# Mutating an antibody Fv against a Pseudomonas RNA helicase

The target was an RNA helicase from Pseudomonas, or possibly one domain of it. The site combined a strand and an adjoining loop near the C-terminus with a charged patch around two helices.

Target sequence: MTTDAKSVSDWMLAQIEKDGCLYQDDVVDHIVRAKSEVLLRENTEGNLVLGTTVLNAFKKLTPDSIVWVGPDKYWRWRVTEDEPGRNARG

Starting Fv: VH: QVQLVQSGAEVKKPGASVKVSCKGSGYTFTDYYIHWVRQAPGQRLEWIGEIKPSNGRTKYNQKFKGRVTLTVDISASTAYMELSSLRSEDTAVYYCARAVYSGGLFGLDIWGQGTLVTVSS VL: DVVMTQSPLSLPVTPGEPASISCRSSQSYVVNVANSYLNWYLQKPGQSPQLLIYGGSNRASGVPDRFSGSGSGTDFTLKISRVEAEDVGVYYCMQYIGIQATFGQGTKVEIK

The predicted pose of the binder on its target:
């Protein structure tokens, strides 16, 4: 069984295709259930978040189609009103 | 048969709060988002927000953020919408609706019967 | 903000004749996803809204095949091939975009 950054990033895109959005906490839970915590890191507040290998794989998979909504900690499809770049406020 | 049944009509004064309930039956409640939509008399449908019952996660129309709270009671298969600081322009029929994301396609396929909330002094 | 604009806002029809309602979104998805999450709803007099079309062109369960949806990007159309008396009511387009649902103004279809 190989749960790696690529397989997680593919799963992430499939979730967004299904639900229209995806919360980071749900990805963390997915990785924990797959017993692949090496793909996670702790942030400065001690919370589990995605590691850079997963984030980079997902960014490479979705360079122009997906934005990260920082205040609410989720990804969604990009729309024409969105500012340039991967970050959105809502 | 899948249905959403809402609580009865409410009459409120300006500044009060209202809490509308929406009980789902005939399906697995936690499998589907619940959306809330209102319609003031003679006006268009207006989306209020959504909640994911499995974890209580919400998204709100920015117009209502700060005044609306969506919650669920999973054991009762019931969603709630609470709207605070009521104004006369909040007089409307409030609907809950179930969201289907079938094959990546979104739709509000089952709607509650609506709850009239009247705000008058 | 997303603005959904319907045309016409009022549509008197003769039974048996076709009807066409247009809907335009002020935004679109950068990639083509799920036919832009575009829905059509009918609200019959005194009733809750009911889903007619989802994903731009897919009929909901129990919806007669005289209803069809089309369009992409920012421009969408609902057609009724032969209007029947039971089709009267207000038709709304709605788009789930930017993780918000936004409805058009509605098109009131009446028998004349």
């Amino acid at each position: 069984m190989t749960t790696d950054a690529k397989s997680v990033s593919d799963w992430m895109l499939a979730q967004i295709e299904k639900d229209g959005c995806l919360y980071q906490d749900d990805v963390v839970d997915h990785i924990v259930r797959a017993k692949s915590e090496v793909l996670l890191r702790e942030n400065t507040e001690g919370n589990l978040v995605l590691g850079t290998t997963v984030l980079n794989a997902f960014k490479k998979l979705t360079p122009d189609s997906i934005v990260w909504v920082g205040p609410d900690k989720y990804w969604r499809w990009r729309v024409t009103e969105d500012e340039p770049g991967r970050n959105a406020r809502g | 048969q899948v249905q959403l049944v809402q609580s009865g009509a409410e009459v409120k004064k300006p500044g009060a709060s209202v809490k509308v309930s929406c009980k789902g039956s005939g399906y697995t409640f936690t499998d589907y988002y619940i959306h809330w939509v209102r319609q003031a008399p003679g006006q268009r449908l207006e989306w209020i927000g959504e909640i994911k019952p499995s974890n209580g996660r919400t998204k709100y129309n920015q117009k209502f953020k700060g005044r609306v709270t969506l919650t669920v009671d999973i054991s009762a298969s019931t969603a709630y919408m609470e709207l605070s600081s009521l104004r006369s322009e909040d007089t409307a029929v409030y609907y809950c609706a179930r969201a289907v994301y079938s094959g990546g396609l979104f739709g509000l396929d089952i709607w509650g019967q609506g709850t009239l909330v009247t705000v008058s002094s | 903000d997303v603005v959904m604009t319907q045309s016409p806002l009022s549509l008197p029809v003769t039974p048996g004749e076709p009807a066409s309602i247009s809907c335009r979104s002020s935004q679109s998805y950068v990639v083509n996803v799920a036919n832009s999450y575009l829905n059509w709803y009918l609200q019959k007099p005194g009733q809750s809204p009911q889903l007619l079309i989802y994903g731009g062109s897919n009929r909901a369960s129990g919806v007669p095949d005289r209803f069809s949806g089309s369009g992409s990007g920012t421009d969408f159309t609902l057609k009724i091939s032969r209007v029947e008396a039971e089709d009267v009511g207000v038709y709304y387009c709605m788009q789930y975009i930017g993780i918000q649902a936004t409805f058009g103004q509605g098109t009131k279809v009446e028998i004349k």

Every structure and binding effect here was computed rather than measured. H: and L: mark the antibody's heavy and light chains, and unprefixed residues belong to the target. Numbering is sequential along each chain.

Initially, CDR-L1 made backbone hydrogen bonds to Arg78 and Thr80 and gathered around Trp77, while CDR-L3 touched Tyr74 and Val79. H:Arg57 lay against Tyr23 and formed a salt bridge with Asp26, and H:Tyr101 rested on Lys18 and Asp19. Each mutant was built from, and compared with, the incumbent, meaning the best design so far.

## H:Y101F/L:V31G/L:G98L

Computed binding went up with these three mutations, and this mutant became the incumbent. L:Gly98 had only grazed Arg76 and Val79, whereas leucine packed against both. H:Phe101 kept the Lys18 and Asp19 contacts without a hydroxyl, and L:Gly31 gave up those with Ser65 and Trp77. Elsewhere, L:Ile99 reached Cys21, and L:Ser28 lost a hydrogen bond to Thr80 but kept its backbone pairing. The leucine's added nonpolar surface was a plausible source of the gain, though it was not tested alone.

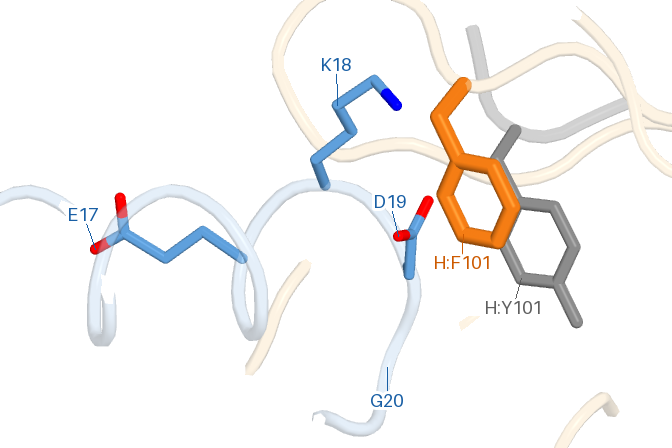
H:Y101F beside Glu17, Lys18, Asp19 and Gly20, with the old side chain gray, the new one orange and target residues blue. Only one of the repeated predictions is pictured each time, with dashes for its possible hydrogen bonds; the description keeps to bonds found in a majority of the models.

## H:K52H/H:R57V

The calculation strongly disfavored this pair and gave no reliable pose. H:Lys52 and H:Arg57 had both formed salt bridges with Asp26. Histidine is mostly neutral and valine is short and nonpolar, so the carboxylate probably lost its partners, and Tyr23 its arginine cover.

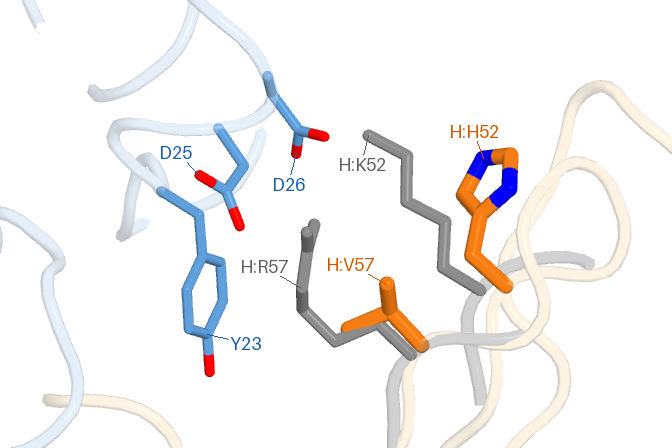
H:K52H/H:R57V laid onto the earlier pose, near Tyr23, Asp25 and Asp26.

## H:S102I/H:L105A

These CDR-H3 mutations left computed binding about level and were not kept. Neither position held a steady target contact before or after, which fit the result. H:Phe101 gained a contact with Glu17, to no evident benefit.

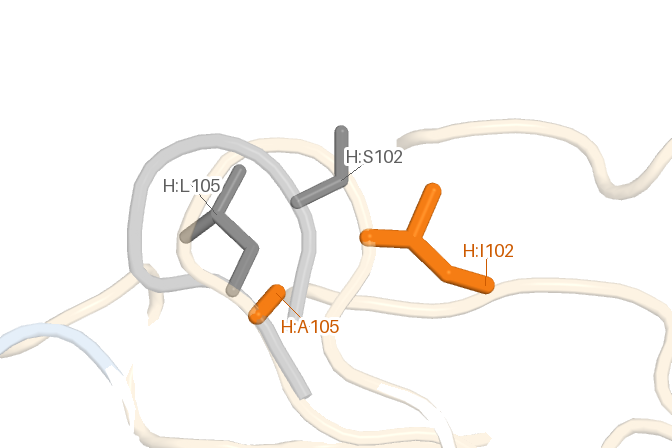
H:S102I/H:L105A, with no target residue close enough to draw.

## H:R57I/L:Y37F

This mutant was far less likely to bind, by the model, and could not be placed with confidence. Isoleucine could not reproduce the H:Arg57 salt bridge to Asp26. Phenylalanine kept the ring that L:Tyr37 had set against Trp77, but lacked the hydroxyl for hydrogen bonding to it. Either polar loss could have been responsible.

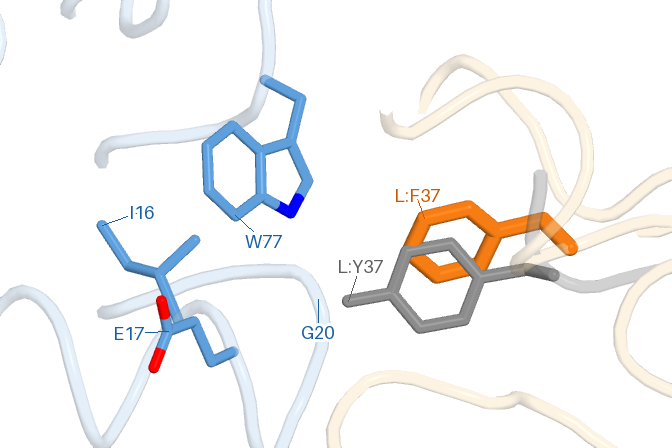
L:Y37F near Ile16, Glu17, Gly20 and Trp77.

## L:S28Q/L:V30M

Together, these mutations were expected to hurt, so the incumbent stayed. The backbone hydrogen bonds to Thr80 and Arg78 survived. L:Met30 touched Arg78, Val79 and Thr80 as valine had, and L:Gln28 added packing on Thr80. The contacts therefore did not explain the drop. Possibly the β-branched valine supported the paired backbone better than flexible methionine.

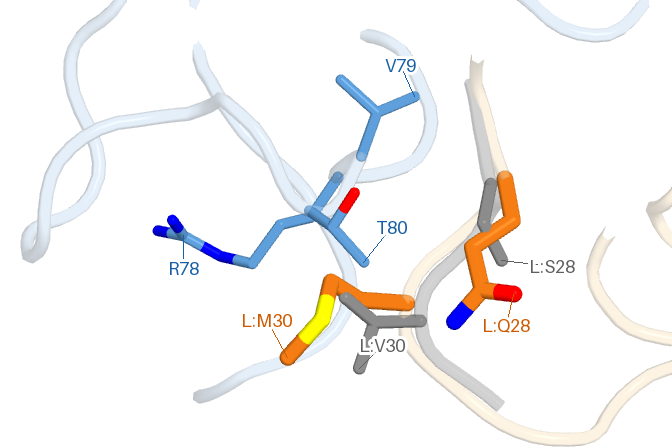
L:S28Q/L:V30M alongside Arg78, Val79 and Thr80.

## L:Y29R/L:V33I

Computed binding fell sharply with this pair, and no dependable pose emerged. L:Tyr29 had packed against Trp77 and Val79, and L:Val33 against Trp77. Trading an aromatic ring for a charged side chain on this nonpolar patch seemed the likelier problem, although the larger isoleucine could also have crowded it.

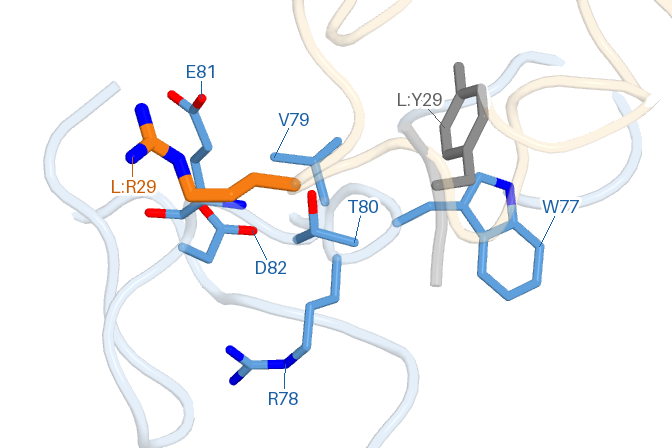
L:Y29R laid onto the earlier pose, beside the target stretch from Trp77 to Asp82.

## H:R57T/L:V30E

These substitutions were expected to hurt badly, and the binding mode became uncertain. Threonine lacked the reach and charge that H:Arg57 had offered Tyr23 and Asp26. Glutamate put a charge where L:Val30 had nestled against Arg78, Val79 and Thr80. Any attraction to Arg78 was evidently too little to rescue the pair.

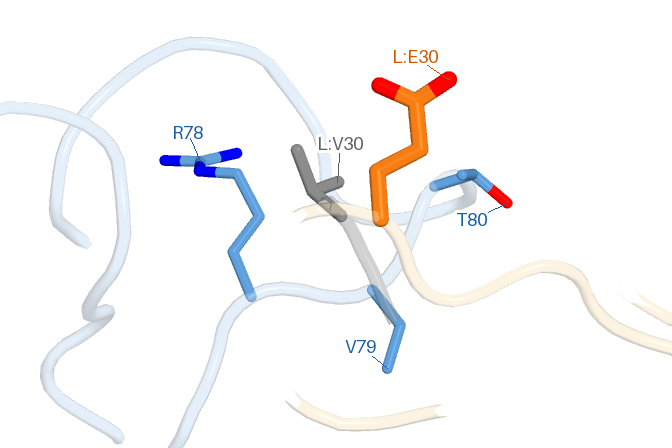
L:V30E laid onto the earlier pose, next to Arg78, Val79 and Thr80.

## H:F101L/L:Y96L/L:I99F

The calculation neither favored nor disfavored this mutant, and the incumbent remained. H:Leu101 still touched Lys18 and Asp19, and L:Leu96 only brushed Asp19, like the tyrosine before it. L:Phe99 kept Cys21 and Tyr74 and added Tyr23, while L:Leu98 lost Arg76. These positions appeared to tolerate some exchange between aromatic and aliphatic side chains.

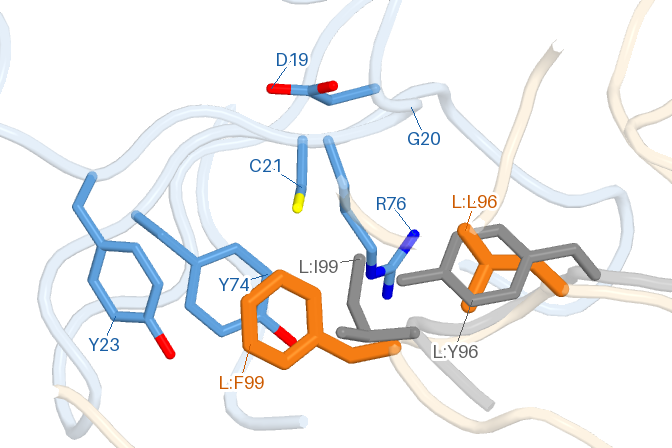
L:Y96L/L:I99F among Asp19, Cys21, Tyr23, Tyr74 and Arg76.

## H:Y32H/L:L98Q

By the model, this mutant was less likely to bind. Neither H:Tyr32 nor its replacement steadily touched the target. L:Gln98 kept the leucine's contact with Val79 but lost Arg76. Since that contact had also vanished in the previous mutant without a net penalty, the cost may have come from placing a polar amide against Val79, or indirectly from H:Y32H.

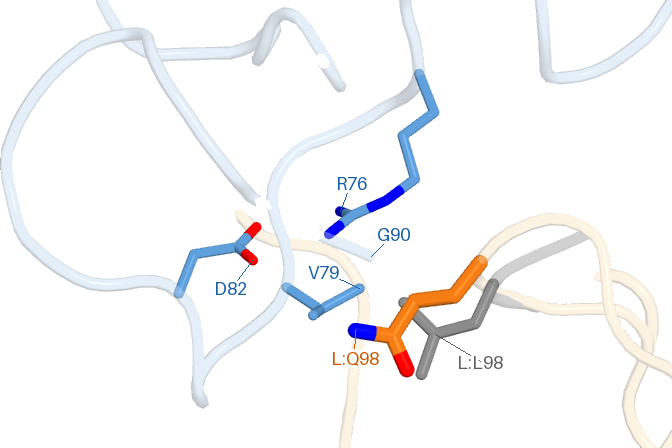
L:L98Q with Arg76, Val79, Asp82 and Gly90.

## H:Y33N/L:L38F

The calculation strongly favored this pair, making it the new incumbent. H:Tyr33 had hardly reached Asp19, but the smaller asparagine hydrogen bonded to it. L:Phe38, like the leucine it replaced, made no steady target contact.

The neighboring contacts also changed. H:Lys52 switched its salt bridge from Asp26 to Asp19, H:Lys59 bonded to the Asp19 backbone, and H:Asp31 gained a backbone hydrogen bond to Lys18, while H:Phe101 left Asp19. Removing the bulky tyrosine may have let polar groups close around the aspartate, though an indirect contribution from L:L38F could not be excluded.

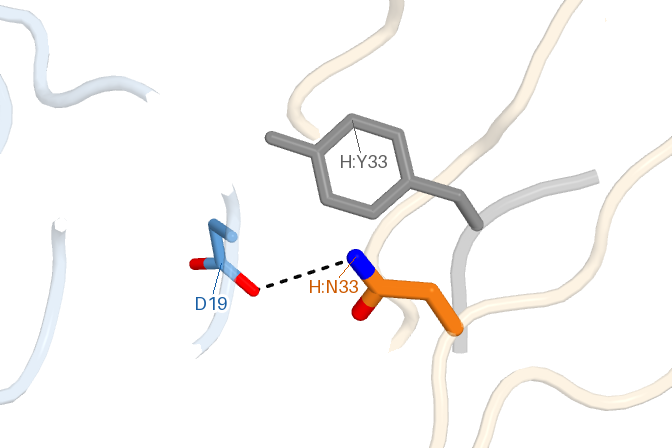
H:Y33N beside Asp19.

## L:S28E/L:Y29L/L:Y37N

Computed binding went down steeply for this triple mutant, which had no trustworthy pose. In the incumbent, L:Tyr37 hydrogen bonded to Trp77 and the backbones of Ile16 and Glu17, and lay against Gly20 and Trp77. Asparagine was probably too short to span them. L:Y29L also removed a ring from Trp77, and L:S28E added charge where the backbone paired with Thr80, so the blame could not be divided.

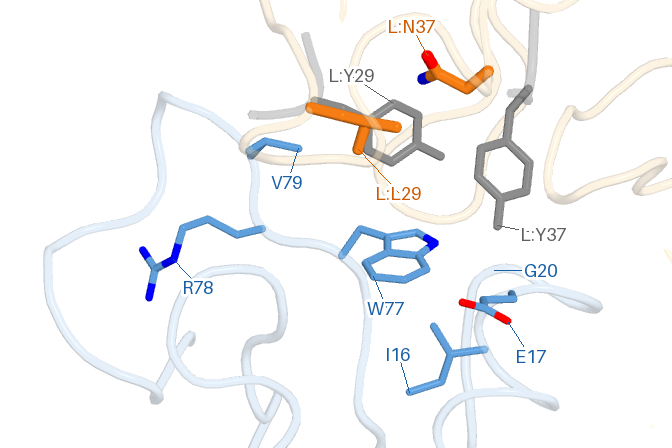
L:Y29L/L:Y37N with Ile16, Glu17, Gly20, Trp77 and Val79.

## H:N33S/H:F101G

This mutant was about as likely to bind as the incumbent, by the model, and was not adopted. Serine lost the hydrogen bond to Asp19, glycine lost the packing on Glu17 and Lys18, and H:Asp31 let go of Lys18. The contacts did not explain why this cost so little. The result suggested that the earlier gain did not rest solely on the asparagine's own hydrogen bond.

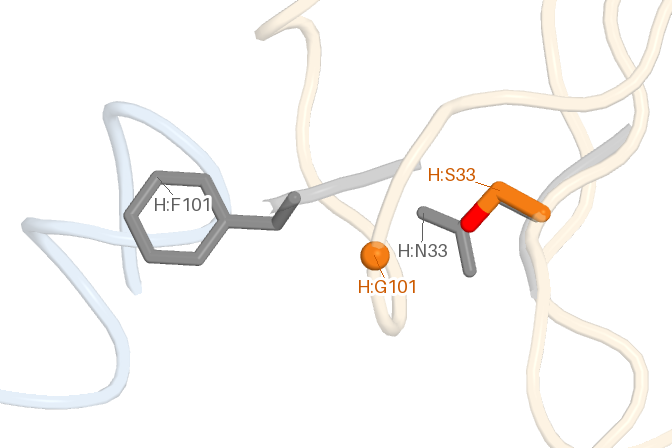
H:N33S/H:F101G with the old binder laid onto the new pose and no target residue near enough to draw.

## L:Y96F/L:I99W

These CDR-L3 mutations were heavily disfavored by the calculation. L:Phe96 stayed at the fringe of Asp19 and Gly20. L:Trp99 kept Cys21 and Tyr74 but exchanged Arg76 for Tyr23. H:Lys52 gained packing on Asp19, while H:Lys59 lost both its bond to the Asp19 backbone and its Cys21 contact. Phenylalanine had been tolerated in place of L:Ile99 earlier, so perhaps the larger indole disturbed the newer H:Lys59 contacts.

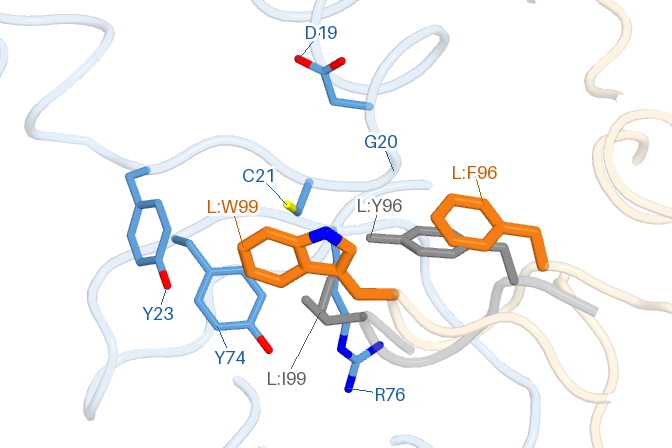
L:Y96F/L:I99W near Asp19, Cys21, Tyr23, Tyr74 and Arg76.

## L:V30I/L:Y37D/L:I99M

This combination was expected to hurt severely, and the model could not settle on a pose. The changes at L:Val30, beside Arg78 through Thr80, and L:Ile99, against Cys21, Tyr74 and Arg76, preserved nonpolar character. L:Y37D was the stronger suspect, because it removed the ring from Trp77 and offered backbone carbonyls a carboxylate instead of a hydrogen bond donor.

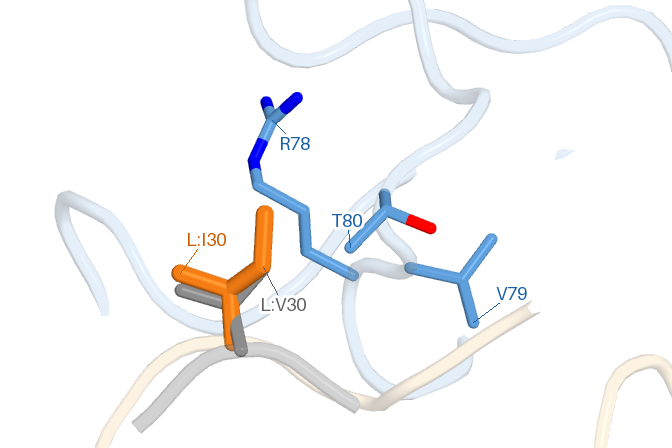
L:V30I beside Arg78, Val79 and Thr80.

## H:N33S/L:L98M

With these two mutations, computed binding dropped far below the incumbent's. L:Met98 still touched Arg76 and Val79. Serine again lost Asp19 and H:Asp31 again lost Lys18, but this time H:Lys59 also lost its bond to the Asp19 backbone. Because H:N33S had been tolerated alongside H:F101G, the damage probably involved the methionine or this particular combination.

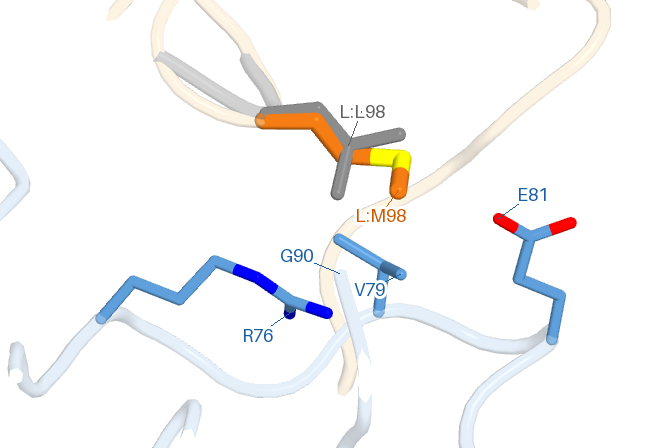
L:L98M with Arg76, Val79, Glu81 and Gly90.

## The final design and what the target preferred

The best design carried H:Y33N/H:Y101F/L:V31G/L:L38F/L:G98L. The calculation favored it greatly over the start and placed its interface with confidence.

Final Fv: VH: QVQLVQSGAEVKKPGASVKVSCKGSGYTFTDYNIHWVRQAPGQRLEWIGEIKPSNGRTKYNQKFKGRVTLTVDISASTAYMELSSLRSEDTAVYYCARAVFSGGLFGLDIWGQGTLVTVSS VL: DVVMTQSPLSLPVTPGEPASISCRSSQSYVGNVANSYFNWYLQKPGQSPQLLIYGGSNRASGVPDRFSGSGSGTDFTLKISRVEAEDVGVYYCMQYILIQATFGQGTKVEIK

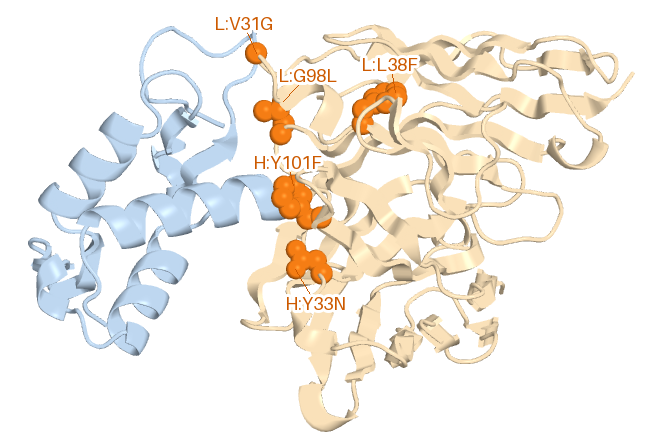
The final complex, with the target pale blue, the binder pale orange and side chains that differ from the start as orange spheres.

On the light chain, the predictions favored backbone pairing from L:Ser28 and L:Val30 to Thr80 and Arg78, with L:Tyr29, L:Val33 and L:Tyr37 around Trp77. L:Tyr37 supplied both a ring and a hydrogen bonding hydroxyl. Branched nonpolar side chains suited CDR-L3, with L:Leu98 on Arg76 and Val79, and L:Ile99 on Cys21, Tyr74 and Arg76.

On the heavy chain, they favored positive and polar partners for the target's aspartates: H:Arg57 for Asp26, and H:Lys52, H:Lys59 and the compact H:Asn33 around Asp19. The tested CDR-H3 positions were comparatively forgiving.

The predictions argued against removing the CDR-H2 charges, replacing the CDR-L1 tyrosines, L:Val30 or L:Leu98, and enlarging L:Ile99 to tryptophan. Every mutant carried several mutations, so these preferences for individual positions remained inferences.